Designing an antibody against the copper chaperone CopZ

The target is CopZ from Eubacteriales, a small protein of the kind that carries copper ions within bacterial cells. The site is a mainly helical surface with an adjoining strand and loops, rich in acidic side chains but with some hydrophobic and basic ones.

Target sequence: MFGKNKDLKEITLEIEGMACPMCEAHMNDAIRKLYPEAKKVKSSHKKGITTFLNSDIPDEEKLSTIVEETGYELKSMTVK

The binder is an antibody Fv, with heavy and light variable domains numbered sequentially along each chain.

Starting design: VH: QVQLQQSGPELVRPGVSVKISCKGSGYDFDVSLSHWVKQSHAKSLEWIGVFANFLDTVNYNQKFKGRATMTVDKSSSTAYMELARLTSEDSAIYYCARIPLGGSGSGIQMYWGQGTSVTVSS VL: DIVLTQSPASLAVSLGQRATISCRASESLILGSLNLLNWFQQKPGQPPKLLISAASNLASGVPARFIGSGSGTDFSLNIHPVEEDDTAMYFCQQTRSRPKTFGGGTKLEIK

The predicted pose of the binder on its target:
Amino acid sequence: MFGKNKDLKEITLEIEGMACPMCEAHMNDAIRKLYPEAKKVKSSHKKGITTFLNSDIPDEEKLSTIVEETGYELKSMTVK
Amino acid sequence: QVQLQQSGPELVRPGVSVKISCKGSGYDFDVSLSHWVKQSHAKSLEWIGVFANFLDTVNYNQKFKGRATMTVDKSSSTAYMELARLTSEDSAIYYCARIPLGGSGSGIQMYWGQGTSVTVSS
Amino acid sequence: DIVLTQSPASLAVSLGQRATISCRASESLILGSLNLLNWFQQKPGQPPKLLISAASNLASGVPARFIGSGSGTDFSLNIHPVEEDDTAMYFCQQTRSRPKTFGGGTKLEIK
């Protein structure tokens, strides 16, 4: 039995401006609302990153829009 | 079909407040962004701020912070913007704009209300 | 605040020809791979309508004859061929930094 995660793309967002644990929760909520199928959504304000697994490559413009609305800045998106 | 309906024109005296409503239909209000924009004269556009309906967070243009208050009523799919301590410089058309974030489409789509004329007379 | 300077302030273009509108930003609008500049059309008596986002991304329902291009600080909107219905004000907007700011507008008339 294979885990569902092996068919998903790993998305890494570099984000500037997350300063606290509440900021991490806001980012996670934003990702889950925008990508309801996303899995393993995690944010680290200390590393300035948000990671998640998704079946499709996210629309970078939509991501930048939502990150800006949380008060932060999307610096990059990488996909594995 | 997405539609935004704003409240009607306001004629007020300096020093009072005005509260403008923007009722939406045809999209998921909760998974959207509610923007407010001021248009002074036919050309000058200024961003007032944004309410992220799905996070209940608000970000104001610093120029309007402390005077503008943006809220939402999710049960009626209505956004509100209240502007306090009005002066003649606040006479303008005020627009609400929505960016729905849900659905499978890519890119940004943006819908605008018809505008609310506010006239501040001395 | 980032200042956007549009040129020309107005132009008149013959039906079927090309209209070119420029927008110059006081600072780079680059964020990662994106150029955070939008173009809006506003016909008389109507609210603005989004034409192009992220410098070159055509909004849903907008004809392909609207073409946005540019990067960094220099951007243009090309309309080819122009149609009579294109008579409007055109605004650029940056979303790179808060507050979001707009250009002063360009009036397009069809001869």

All structures and outcomes here are computed, and no claim about binding has been checked by experiment. Each mutant is made from the best design so far and compared with it.

The first mutant, light Lys100Arg in CDR-L3, ranks about the same as the starting design. Lysine forms a salt bridge with target Glu69, and arginine does too. Either positive side chain seems able to serve this carboxylate, and the edit is not kept.

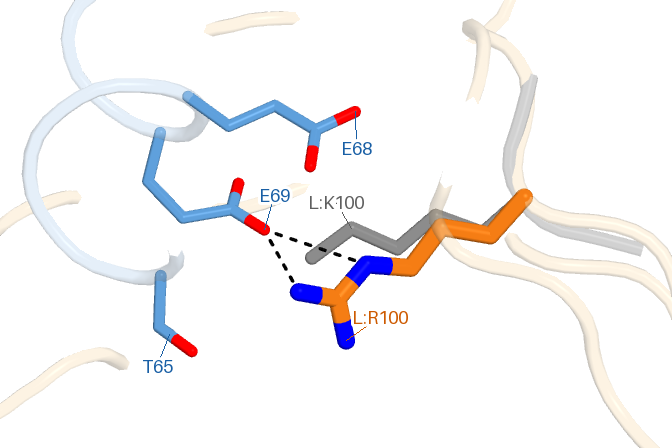
Light Lys100Arg with target Thr65, Glu68 and Glu69; in the close-ups the old side chain is gray, the new one orange and the target blue. Here and below, any dashes link polar atoms that lie close in one sampled model; some don't hold up in repeat predictions, and the text doesn't count them.

Heavy Ile108Leu, in CDR-H3, also leaves the ranking about where it was. Isoleucine rests against target Glu61 and Lys62, while leucine keeps only Glu61. The two are equal in size and both hydrophobic, and their difference in branching appears to matter little. Isoleucine stays.

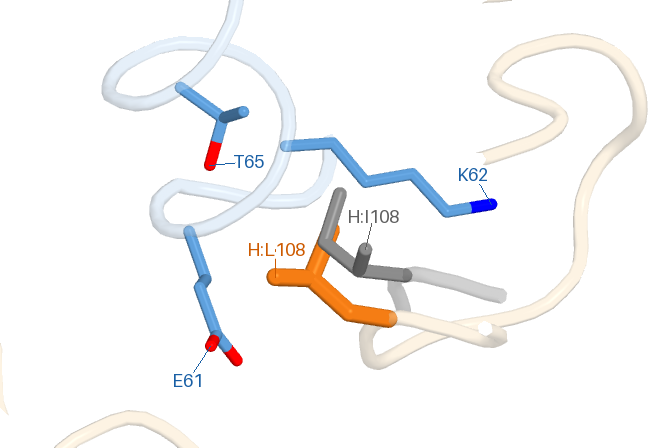
Heavy Ile108Leu with target Glu61, Lys62 and Thr65.

With heavy Asn59His in CDR-H2 and light Asn57Arg in CDR-L2, the design is more likely to bind, by the model. Heavy Asn59 hydrogen-bonds to the backbone of target Glu69, which histidine only grazes. Light Asn57 hydrogen-bonds to target Glu61, whereas the longer, charged arginine forms salt bridges with Asp59 and Glu61. That charge pairing is the likelier source of the gain, although this mutant cannot separate the edits. Both are carried forward.

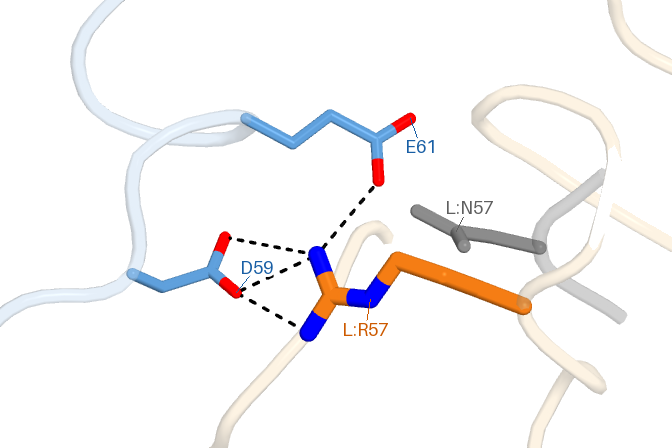
Light Asn57Arg with target Asp59 and Glu61.

Combining heavy Gly102Asp in CDR-H3 with light Leu34Tyr in CDR-L1 gives a mutant that ranks worse. The aspartate gains a backbone hydrogen bond to target Lys62, which glycine hardly reaches. Light Leu34 lies against target Glu60 and Glu61, but tyrosine keeps only Glu60, and neighboring light Ser33 loses its hydrogen bond to that residue. Negative charge near an acidic surface may be costly, or the ring may fit poorly. Neither edit is kept.

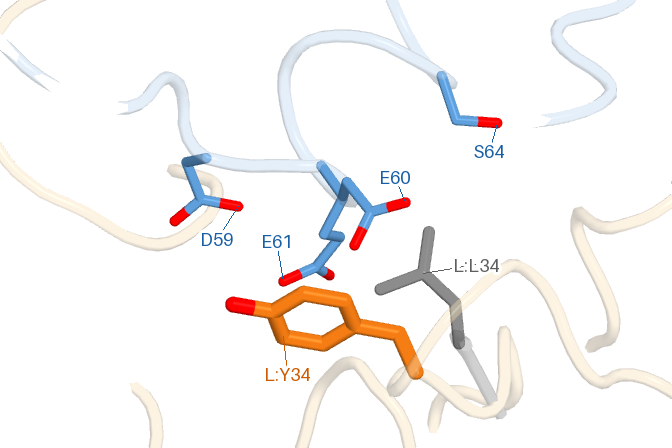
Light Leu34Tyr with target Asp59, Glu60, Glu61 and Ser64.

Light Leu31Arg in CDR-L1 and light Arg98Lys in CDR-L3 together rank better. Leucine touches target Glu73; arginine keeps that contact, hydrogen-bonds to Ser64 and lies along Glu68, forming a salt bridge with it. At light 98, lysine gives up arginine's hydrogen bond to the target Glu68 backbone but pairs with the charges of Glu68 and Glu69, where arginine pairs with Glu69 alone. Fuller use of these acids plausibly explains the joint gain, and this becomes the best design so far.

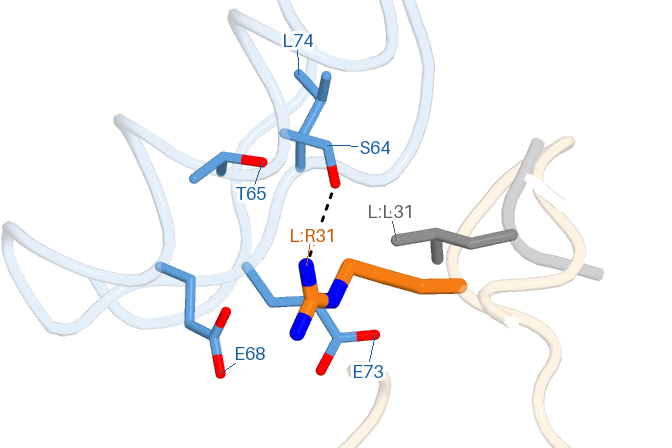
Light Leu31Arg with target Ser64, Thr65, Glu68, Glu73 and Leu74.

Two CDR-H3 edits, heavy Ser104Lys and heavy Gly107Tyr, make no clear difference to the ranking. Lysine turns serine's faint contact with target Asp56 into a salt bridge. Tyrosine, however, loses glycine's backbone hydrogen bond to target Asp59 and only brushes Lys62, while heavy Ser106 also lets go of Asp59. Gain and loss may cancel, and the pair is set aside.

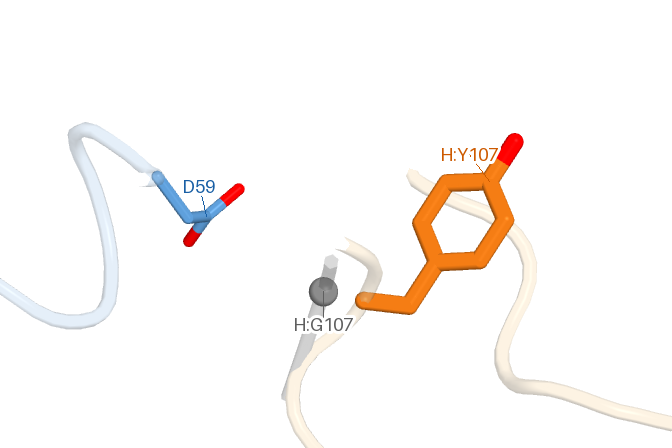
Heavy Gly107Tyr with target Asp59.

The mutant with heavy Leu33Arg in CDR-H1 and heavy Leu55Ser in CDR-H2 is less likely to bind, by the model. Both leucines sit against target Glu69, and heavy Leu55 also covers Thr70. Arginine adds contact with target Thr65 and a salt bridge to Glu69, but light Lys98 loses its own bridge to that glutamate, and the small serine scarcely meets the target. The new charge may merely displace an existing partner while nonpolar contact is lost. Both leucines stay.

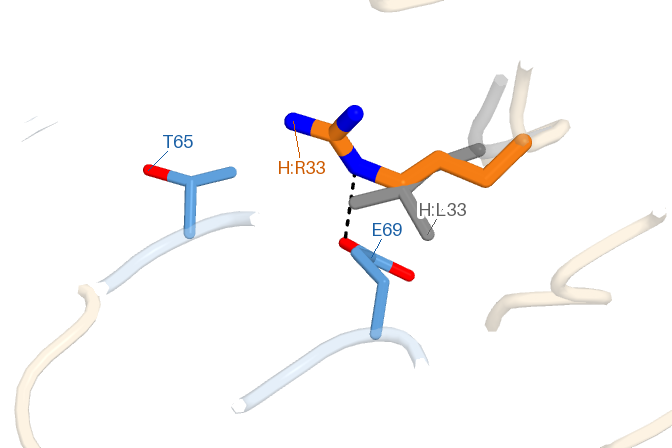
Heavy Leu33Arg with target Thr65 and Glu69, the old binder laid onto the new pose.

Heavy Val31Ala, a single edit in CDR-H1, ranks better. Valine presses against target Lys33 and Leu34, and alanine retains just a faint contact with Leu34. Meanwhile heavy Leu101 gains contact with target Leu34, and heavy Phe54 with target Glu69. The smaller side chain may let these larger hydrophobic residues settle onto the surface. The alanine joins the best design so far.

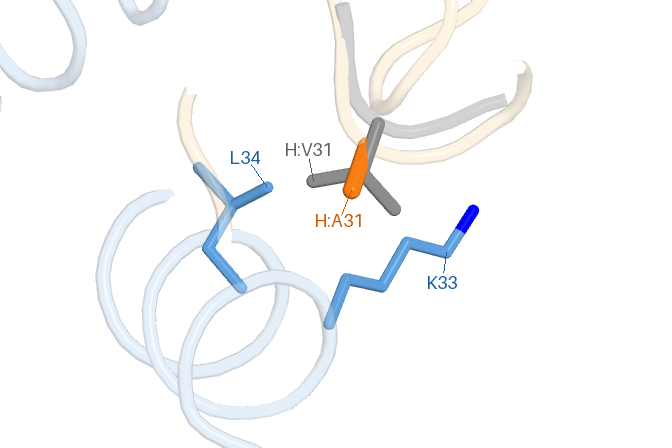
Heavy Val31Ala with target Lys33 and Leu34.

Next, light Ser33Ile in CDR-L1 with light Arg57Asn in CDR-L2 ranks worse. Isoleucine touches target Glu60 but has no hydroxyl to repeat serine's hydrogen bond. Asparagine replaces the salt bridges to target Asp59 and Glu61 with a hydrogen bond to Glu61. Each edit takes a polar interaction away from the acidic patch, so either could be responsible, and both are dropped.

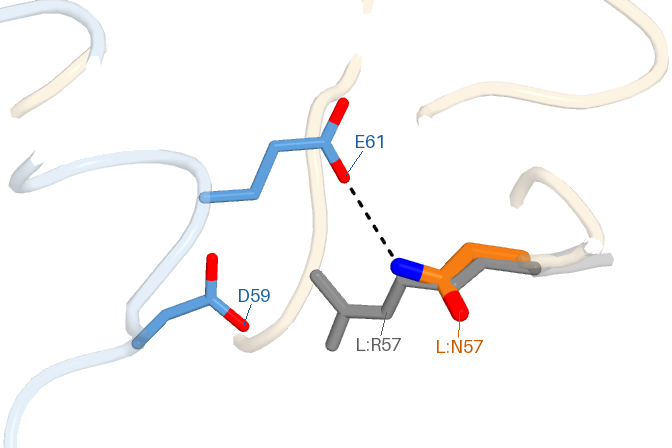
Light Arg57Asn with target Asp59 and Glu61.

For heavy Leu55Val in CDR-H2 plus light Arg31Val in CDR-L1, the ranking is essentially unchanged. The shorter heavy side chain withdraws from target Glu69 and Thr70. The light valine keeps contact with target Glu73 but loses Ser64 and Glu68, while light Lys98 picks up a salt bridge to Glu68, perhaps compensating. Light Arg31 therefore looks less essential than its contacts suggest. The best design so far stands.

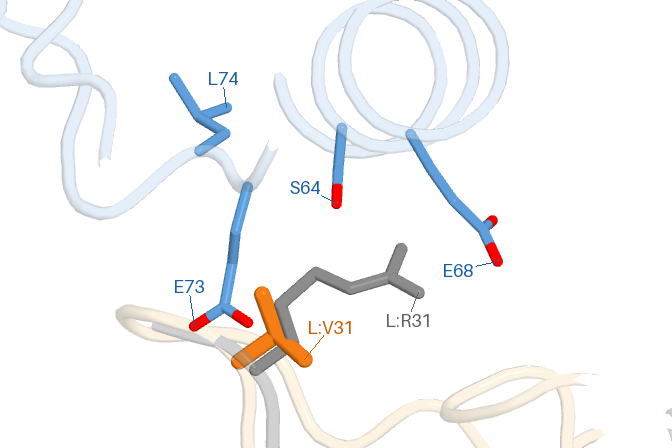
Light Arg31Val with target Ser64, Glu68, Glu73 and Leu74.

Light Arg57His in CDR-L2 and light Arg96Tyr in CDR-L3 make the design less likely to bind, by the model. Histidine, shorter and mostly neutral, hydrogen-bonds to target Glu61 in place of the salt bridges to Asp59 and Glu61. Tyrosine abandons the bridge to target Glu73 and only skims Glu68; light Arg31 takes over that bridge but loses its hydrogen bond to Ser64. Removing positive charge from an acidic site is a plausible cause, and neither edit is retained.

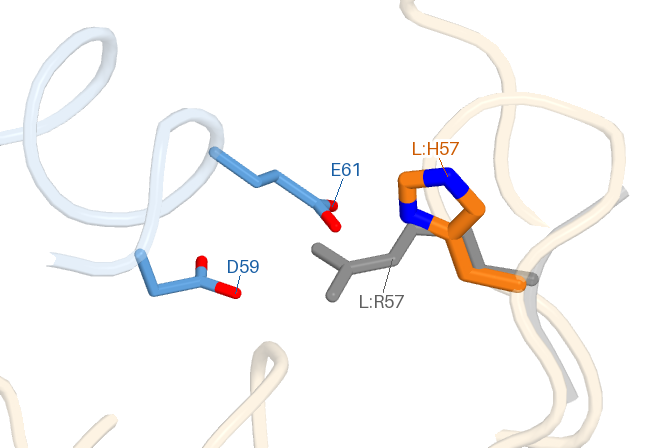
Light Arg57His with target Asp59 and Glu61.

The pair heavy Leu101Val and heavy Gly105Tyr, both in CDR-H3, ranks worse. Leucine nestles among target Leu34, Lys62, Thr65 and Ile66, and valine no longer reaches Thr65. Tyrosine preserves glycine's backbone hydrogen bond to target Lys62 and adds side-chain contact there. New hydrogen bonds appear elsewhere in the loop, so the contacts do not readily explain the decline, though a looser fit at heavy 101 may contribute. The pair is discarded.

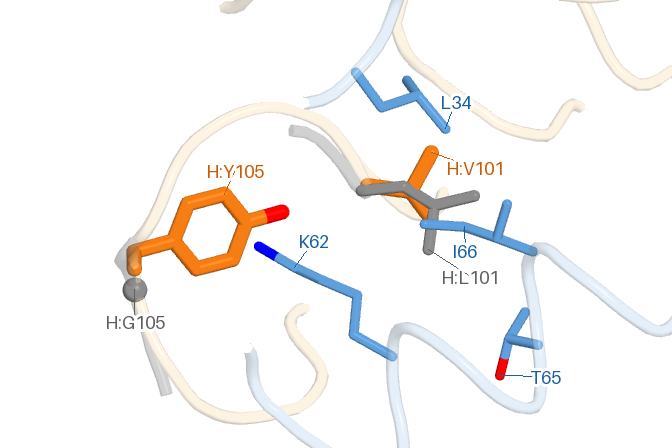
Heavy Leu101Val and Gly105Tyr with target Leu34, Lys62, Thr65 and Ile66.

Light Arg57Asn in CDR-L2, now on its own, ranks worse. The salt bridges to target Asp59 and Glu61 again give way to a hydrogen bond with Glu61, and a new contact from light Ala54 to Glu61 does not make up for them. This isolates the arginine's value and supports the inference that it helped when introduced alongside heavy His59. Arginine stays.

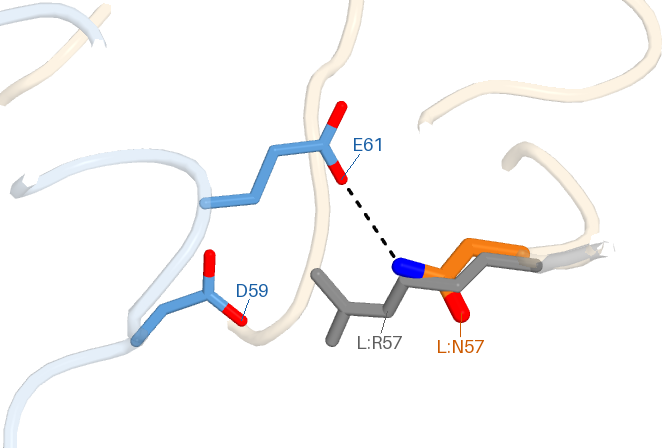
Light Arg57Asn with target Asp59 and Glu61.

Repeating light Lys100Arg in CDR-L3 on the best design so far leaves the ranking level. Lysine now pairs with target Glu68, and arginine spans Glu68 and Glu69. Since light Lys98 already serves Glu69, the extra reach may add little. Lysine remains.

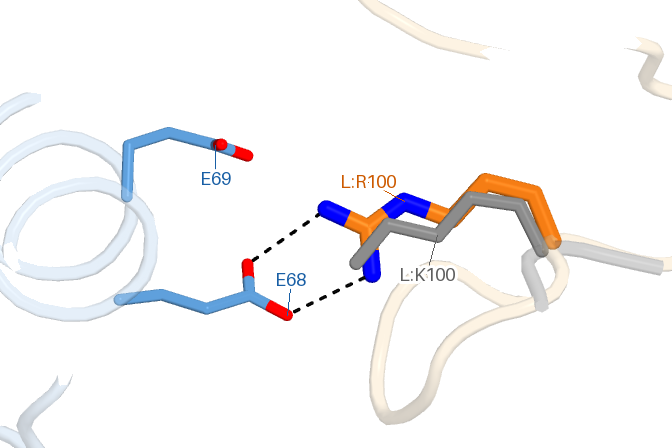
Light Lys100Arg with target Glu68 and Glu69.

Heavy Leu55Tyr in CDR-H2, together with light Arg96Lys in CDR-L3, is less likely to bind, by the model. Tyrosine leaves target Glu69, keeps Thr70 and reaches Ala30 and His26, hydrogen-bonding to the latter's backbone. Lysine keeps arginine's charge but loses the salt bridge to target Glu73, perhaps for lack of reach. Other light-chain residues gain salt bridges, including Arg31 with Glu73, so the cause is unclear. Neither edit is adopted.

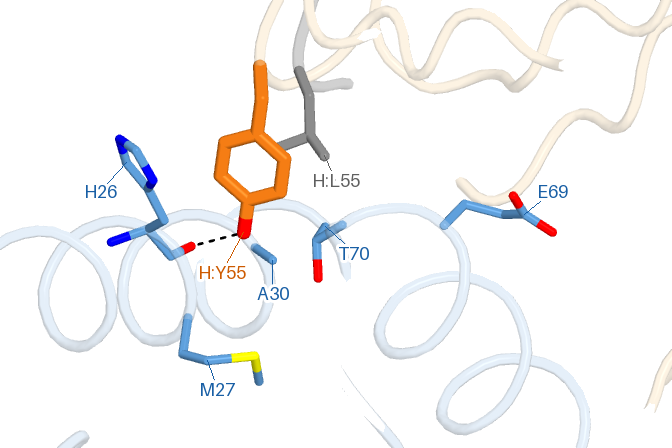
Heavy Leu55Tyr with target His26, Met27, Ala30, Glu69 and Thr70.

With heavy Leu101Gly in CDR-H3 and light Leu34Phe in CDR-L1, the mutant ranks far worse. Glycine all but vacates the patch formed by target Leu34, Lys62, Thr65 and Ile66, and heavy Gly105 loses its backbone hydrogen bond to Lys62. Phenylalanine keeps leucine's contacts with target Glu60 and Glu61 and adds Ser64. The emptied patch and a floppier loop are the likelier culprits, though the ring is never tested alone. Both edits are rejected.

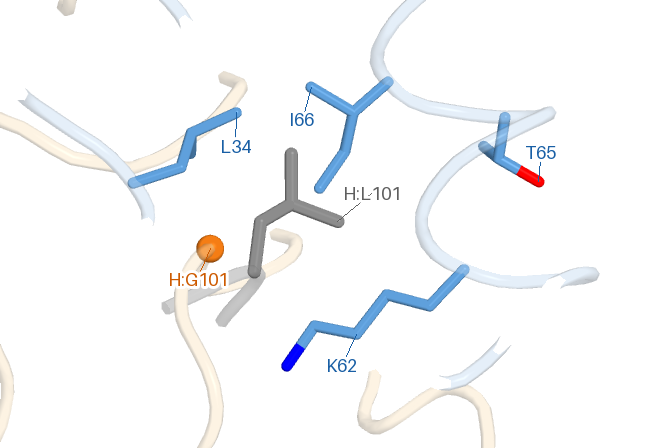
Heavy Leu101Gly with target Leu34, Lys62, Thr65 and Ile66.

The best design overall carries heavy Val31Ala and Asn59His with light Leu31Arg, Asn57Arg and Arg98Lys. It ranks far better than the start, and its interface is predicted with confidence.

Final design: VH: QVQLQQSGPELVRPGVSVKISCKGSGYDFDASLSHWVKQSHAKSLEWIGVFANFLDTVHYNQKFKGRATMTVDKSSSTAYMELARLTSEDSAIYYCARIPLGGSGSGIQMYWGQGTSVTVSS VL: DIVLTQSPASLAVSLGQRATISCRASESLIRGSLNLLNWFQQKPGQPPKLLISAASRLASGVPARFIGSGSGTDFSLNIHPVEEDDTAMYFCQQTRSKPKTFGGGTKLEIK

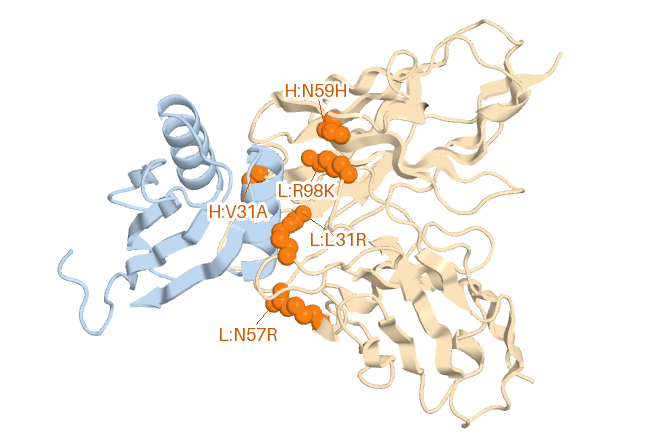
The whole final complex, with the target pale blue, the binder pale orange and side chains that differ from the start as orange spheres.

For this target, the predictions favor a light chain that brings positive charge to the acidic residues. The clearest case is arginine at light 57, facing target Asp59 and Glu61. Light Arg96 serves target Glu73, while light Lys98, Lys100 and Arg31 share Glu68 and Glu69. Light 100 accepts lysine or arginine, and light 31 tolerates valine in the pairing tried. Light Ser33 and Ser53 supply hydrogen bonds to target Glu60 and Glu61.

From the heavy chain, the predictions favor well-fitted hydrophobic side chains: Leu101 and Phe54 over target Leu34 and Ile66, Leu33 and Leu55 against Glu69, and isoleucine or leucine at heavy 108. A small alanine is preferred to valine at heavy 31, and the CDR-H3 glycines at 105 and 107 offer backbone hydrogen bonds to target Lys62 and Asp59.

The change most clearly to avoid is losing arginine at light 57. On the evidence of paired edits only, the predictions also disfavor shrinking heavy 101, replacing light Arg96, putting an aromatic ring at light 34 and adding an acid at heavy 102. Extra salt bridges are no guarantee of a better predicted interface, especially where the target's acid already has a partner.